Client: The target is p53 and DNA damage-regulated protein 1, from Diptera: MSKTTEQKCMEILKSTEEVADKVLVNKQELVALDKRRQQNREAIRELEKNTDNSEKKVWTTIGSMLVKMDRAKALELLKKDQQQIEREIQILQSDQKILVNKHRDLEHFNPYTGTHLKPLDPKEFSALKANLPML

The starting design is an 85-residue minibinder: GDRARRRYEELLQRLIEIVARLLPSAGPDDPGTIQIIAPLEQFLERALRRIARSDDAEDRRRIARRARTAAEEIVDLVEDSRRSQ

Modelled complex:
Amino acid sequence: MSKTTEQKCMEILKSTEEVADKVLVNKQELVALDKRRQQNREAIRELEKNTDNSEKKVWTTIGSMLVKMDRAKALELLKKDQQQIEREIQILQSDQKILVNKHRDLEHFNPYTGTHLKPLDPKEFSALKANLPML
Amino acid sequence: GDRARRRYEELLQRLIEIVARLLPSAGPDDPGTIQIIAPLEQFLERALRRIARSDDAEDRRRIARRARTAAEEIVDLVEDSRRSQ
């Protein structure tokens, strides 16, 4: 079952893009998890400031639902959620290292630290595409 | 800073120029090569967009290098195929 030159080329393109997309998605997930982690820290801190009445009911977010529960129960659930968030962050960071190593190239030299680029808007992308040689 | 970003964009622009010059010279008599040109151009355009959206210099460098390596490997495959003709 030999592959044609076209098939080999398409596999190279597909494989290269699949890894690149996974790296990007994982970074986006890490940003979202870090935001949730910070929000949970703030919520935990606020509940801990008022420990005099652990039986007082508060509104707590579980998934997409608001649930009224005891302050002590809400604190327990938030701390469990915080532990889960930390575990998920560690897993994604490990996966990111694996994906980066899959592309190989462990380079000592890193001359591009601190580079800042804006995303291309549709007009800029169209102009770039129009400047590619037509053939 | 801006210097590193421009270097990545220059590398991809030069790679696009090489591919554009090399693949058309393979001629319209090679239907397999012609079928590769548009997907390769789209791939390179997407690589540039990923670089523009990335806020991490190391990711930009990796994206640019891998796009260059993939394109060079494809050019090599096309050239090898034409020598066998």

How does it sit?

Consultant: Its second and third helices lie along the target's C9, I12, L13 and T16. Binder R46 and R50 form salt bridges with target E17, and binder D56 and D59 with target K27. Every structure and outcome here is a computed prediction, not a measurement. Each mutant is compared with the template, the best binder so far.

Client: What do R to N at position 50 and A to I at 70 do to binding?

Consultant: They greatly impair predicted binding, leaving no reliable pose. N cannot replace R50's salt bridges to target E17 and D21, and I may crowd target T16. Either could be responsible.

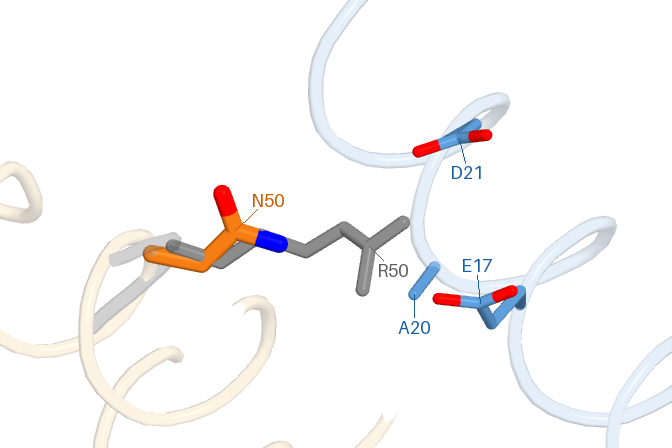
R to N at position 50, overlaid on the earlier pose near target E17, A20 and D21, with old side chains gray, new ones orange and target residues blue. Each close-up shows one of several predicted models, with close polar atoms joined by dashes; a bond that most other predictions lack is treated as absent in the text.

Client: Which way does affinity move with R to E at position 7 and I to V at 74?

Consultant: Upward, in the prediction, so this becomes the template. The smaller V keeps I's contacts with target C9, I12 and L13, while position 7 has no lasting contact either way. The pose shifts, but the contacts don't explain the gain.

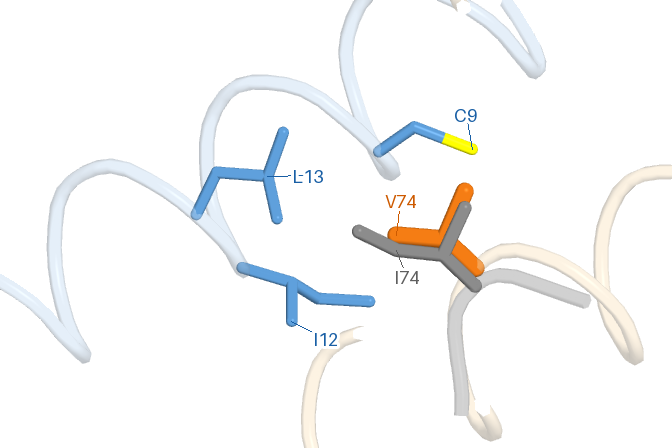
I to V at position 74, beside target C9, I12 and L13.

Client: True or false: Y to F at position 8 with F to M at 43 would outperform the template.

Consultant: False; it is predicted to do far worse, with no dependable pose. Binder Y8 has no stable contact, whereas F43 covers target L13, T16 and E17. Losing that flat ring is the likelier cause.

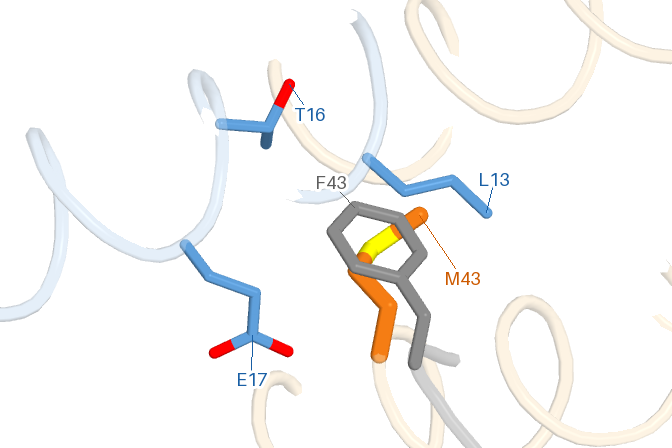
F to M at position 43, beside target L13, T16 and E17.

Client: Do Q to K at position 13 and R to Q at 14 make a better or worse binder?

Consultant: Neither; predicted binding is comparable. Neither position holds the target before or after, which may explain the tolerance.

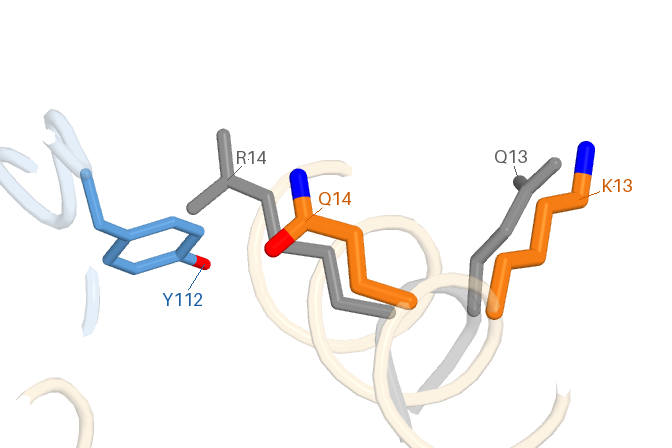
Q to K at position 13 and R to Q at 14, near target Y112.

Client: Explain the effect of R to N at position 14, E to D at 17 and E to D at 41.

Consultant: They leave predicted binding about unchanged. None of the old residues has a persistent contact, and among the new ones only D41 grazes the target, at M134.

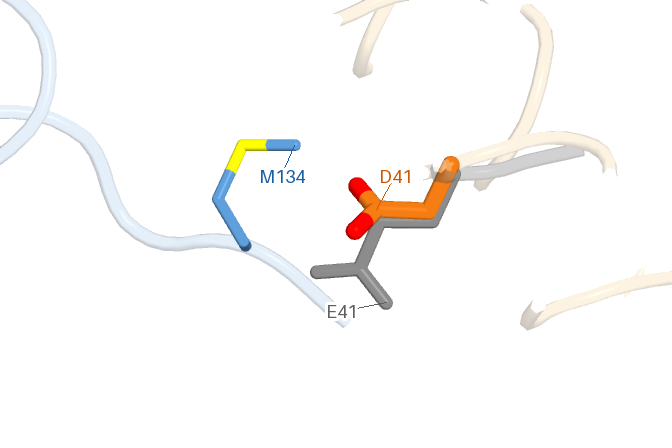
E to D at position 41, near target M134.

Client: Where does affinity go with R to M at position 65, E to R at 73 and V to L at 78?

Consultant: It stays roughly put in the model. M65 gives up a salt bridge with target E107, L78 leans more fully on target C9, and position 73 meets target I12 with either charge. The pose shifts, and gains may offset losses.

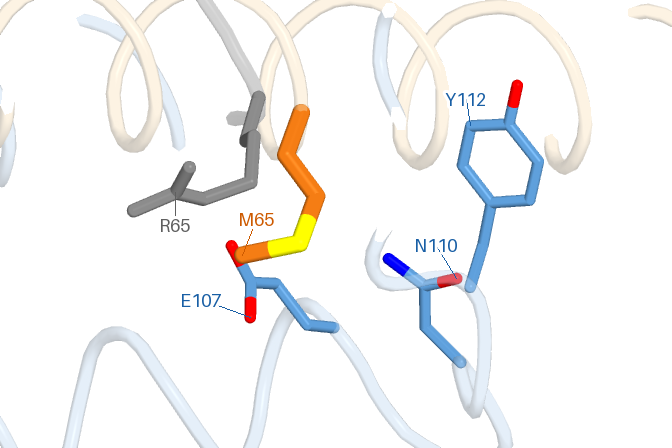
R to M at position 65, near target E107, N110 and Y112.

Client: True or false: L to K at position 40 with D to I at 59 would beat the template.

Consultant: False; predicted binding falls sharply, and no convincing pose emerges. I59 cannot form D's salt bridge with target K27, and K40 brings charge near the target's hydrophobic L13, which L only brushes. Both could hurt.

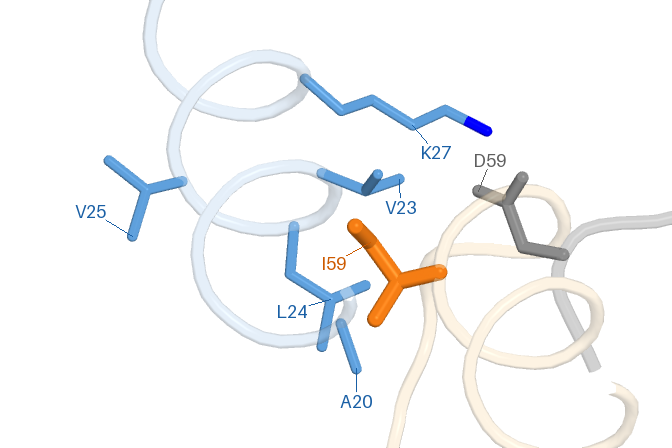
D to I at position 59, overlaid on the earlier pose near target V23, L24 and K27.

Client: Is the binder better or worse with E to A at position 41 and R to K at 46?

Consultant: Worse, as modelled. A41 gains contact with target L132, and K46 keeps the salt bridge to target E17. However, the pose shifts and binder R50 loses its own bridge to that residue, which may contribute.

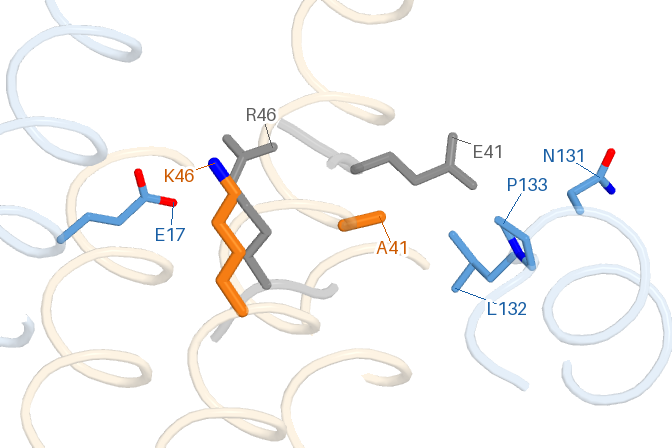
E to A at position 41 and R to K at 46, near target L132 and E17.

Client: What do S to G at position 25, I to Y at 63 and A to T at 70 do?

Consultant: They enhance predicted binding, and all three enter the template. Where I63 has no firm contact, Y reaches target V23, L24 and H103 and hydrogen-bonds to the L24 backbone. T70 stays against target T16, and loop position 25 remains unengaged. The tyrosine plausibly drives the gain, though it isn't tested alone.

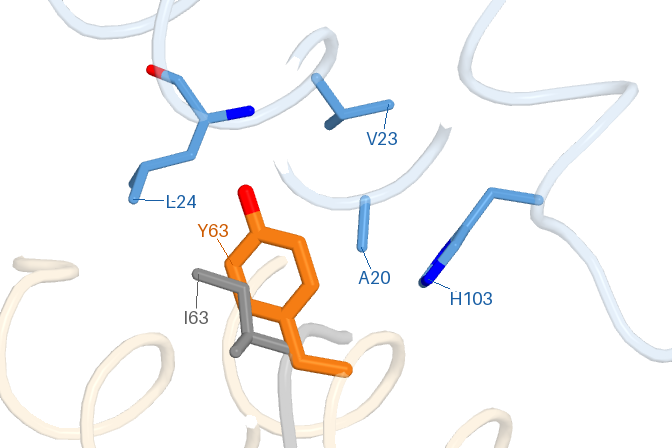
I to Y at position 63, beside target V23, L24 and H103.

Client: Which way does affinity move with E to R at position 17, D to N at 56 and D to I at 59?

Consultant: Steeply downward in the prediction, with no trustworthy pose. Binder E17 has no regular partner, but both aspartates pair with target K27, so removing their charge is the natural suspect.

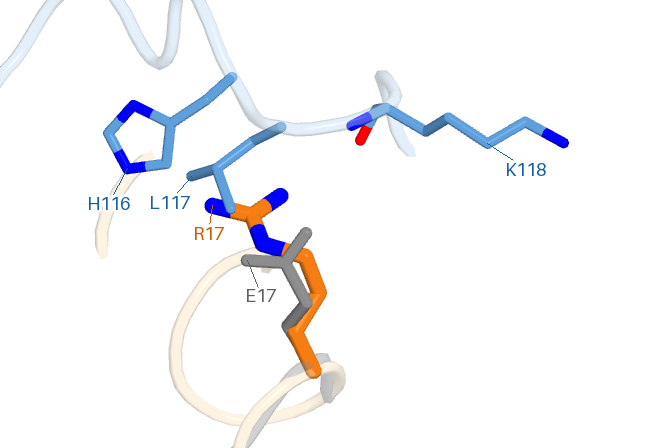
E to R at position 17, overlaid on the earlier pose near target H116, L117 and K118.

Client: True or false: R to P at position 68 with L to Y at 77 would outperform the template.

Consultant: False; the model rates it far lower and cannot place it confidently. Binder R68 only skims target H108 and N110, but proline could disrupt the third helix. Y may also be too bulky where L77 meets target C9.

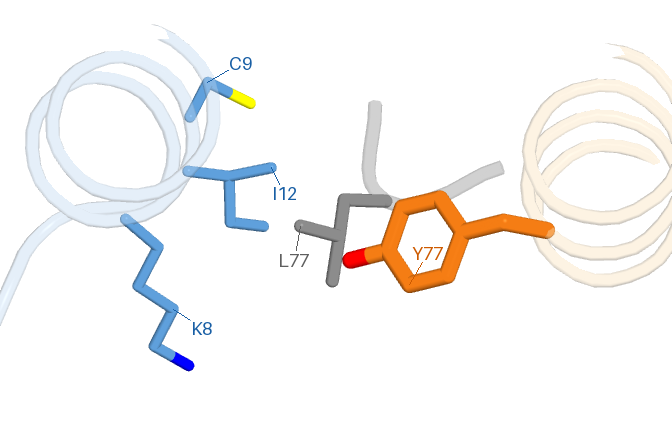
L to Y at position 77, overlaid on the earlier pose near target K8, C9 and I12.

Client: Do I to P at position 16 and D to L at 59 make it better or worse?

Consultant: Worse by prediction, and it docks differently. L59 lies against target V23 and K27 but forfeits the salt bridge. Position 16 has no consistent contact either way, though proline may distort the first helix.

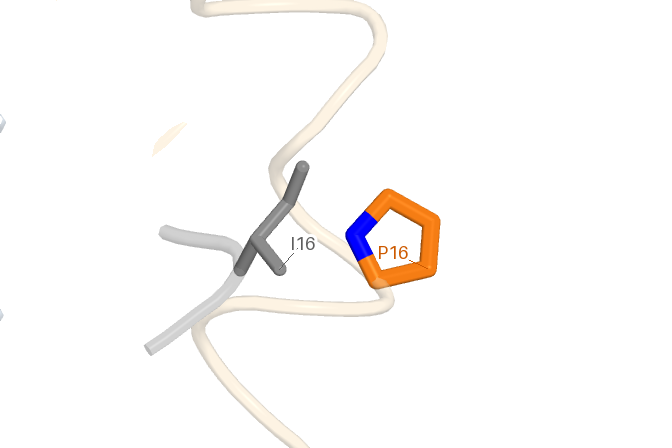
I to P at position 16, with no target residue close enough to draw.

Client: Explain what E to Y at position 45 and R to L at 68 do.

Consultant: They impair predicted binding. Previously unengaged, position 45 now meets target F125 and K129, and L68 rests on target N110 and Y112. Meanwhile binder R50, R62 and Y63 lose contact with target L24, V100 and V23, respectively, perhaps a poor trade.

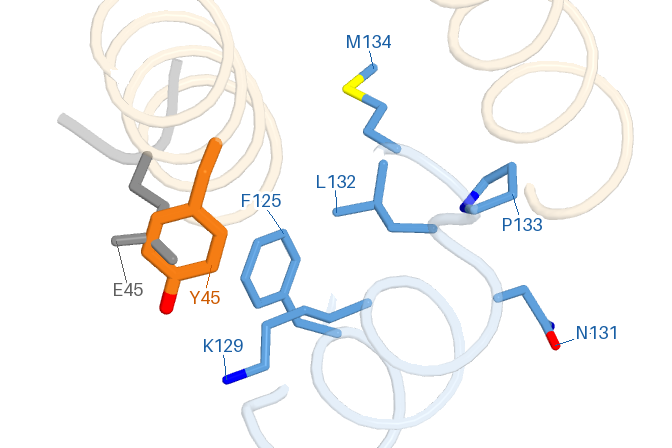
E to Y at position 45, near target F125, K129 and L132.

Client: Where does affinity go with R to Y at position 62 and L to A at 77?

Consultant: Far downward, as computed. Y62 removes a like-charge pairing with target R104, but exchanges contact with target H103 for V23. A77 scarcely reaches target C9, and the pose shifts. Either loss could matter.

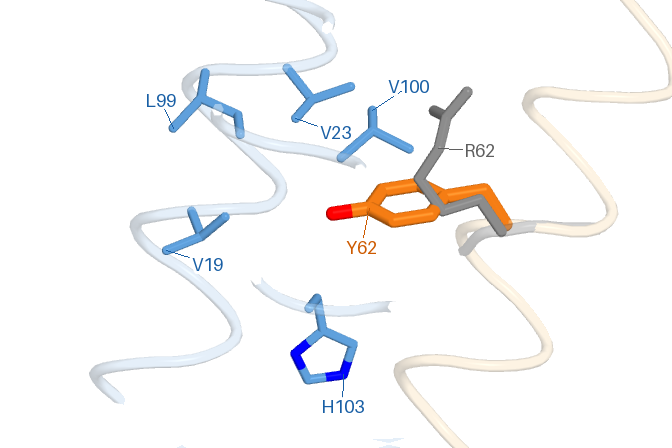
R to Y at position 62, near target V23, V100 and H103.

Client: True or false: R to V at position 66 with R to L at 82 would beat the template.

Consultant: True, in the prediction, and it becomes the template. V66 keeps R's contact with target H103 and adds L106 and E107, while L82 finds target M1, where R has no settled partner. The pose shifts, bringing binder Y8 and L12 onto target M134. Added nonpolar packing probably helps, though the mutations can't be separated.

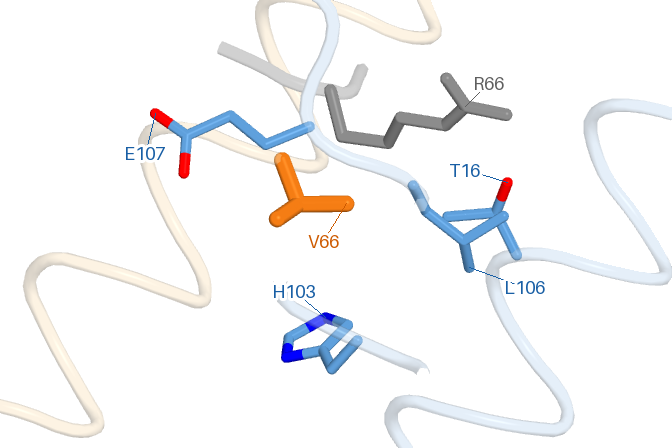
R to V at position 66, beside target H103, L106 and E107.

Client: Is it better or worse with R to K at position 14, I to V at 36 and L to N at 77?

Consultant: Neither; modelled binding is similar. Position 14 loses only a faint touch on target Y112, and V36 stays on target M1. N77 swaps packing on target K8 and C9 for a hydrogen bond to K8, so leucine appears replaceable there.

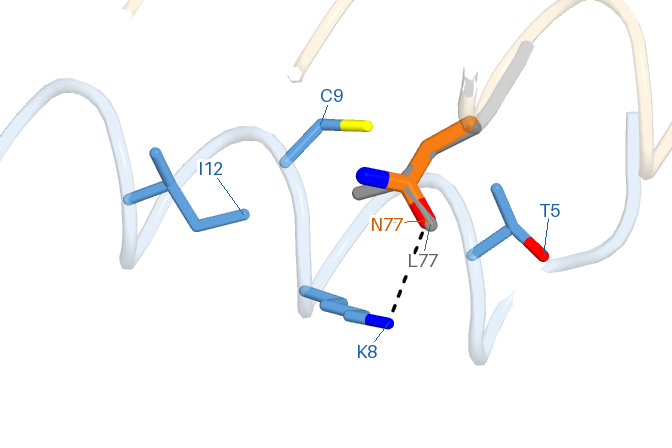
L to N at position 77, near target K8, C9 and I12.

Client: What do V to Q at position 66 and E to Y at 79 do?

Consultant: They weaken predicted binding. Q66 gains a backbone hydrogen bond with target H103 but lets go of L106 and E107. Y79 reaches target T113 and H116, where E just brushes T115. Compact, nonpolar V may suit position 66 better.

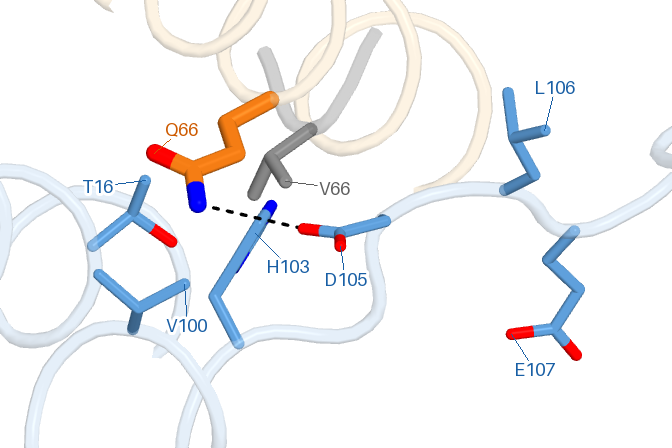
V to Q at position 66, near target H103, L106 and E107.

Client: Which way does affinity move with R to T at position 21, F to G at 43 and D to E at 59?

Consultant: Sharply downward by prediction, with no credible pose. Binder R21 rests on target L117, and E59 retains the charge that pairs with target K27. G43 removes the ring from target L13, T16 and E17 and may loosen the helix, making it the leading suspect.

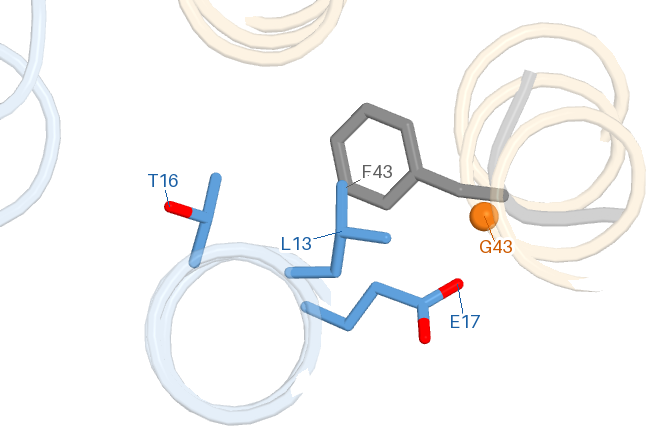
F to G at position 43, overlaid on the earlier pose near target L13, T16 and E17.

Client: Which design is best overall?

Consultant: The template carrying E7, G25, Y63, V66, T70, V74 and L82. It has a confidently modelled interface and is predicted to bind far better than the start: GDRARREYEELLQRLIEIVARLLPGAGPDDPGTIQIIAPLEQFLERALRRIARSDDAEDRRRYARVARTTAEEVVDLVEDSLRSQ

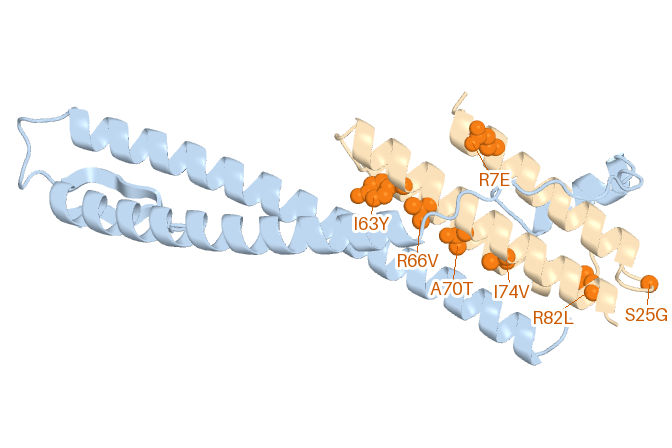
The final complex, with the target pale blue, the binder pale orange and side chains that differ from the start as orange spheres.

Client: What does this target want from a binder?

Consultant: The predictions favor a nonpolar core: F43 over target L13 and T16, V74 against target C9 and L13, Y63 at target V23 and L24, and V66 by target L106. They also favor small, polar T70, hydrogen-bonded to target T16, and L82 on target M1. Around these, they favor complementary charges: R46 and R50 facing target E17 and D21, and D56 and D59 facing target K27.

They disfavor mutants that replace binder F43 or D59 or put proline in a helix, and extra peripheral contacts don't guarantee a gain. Because the mutations come in groups, each position's role remains an inference.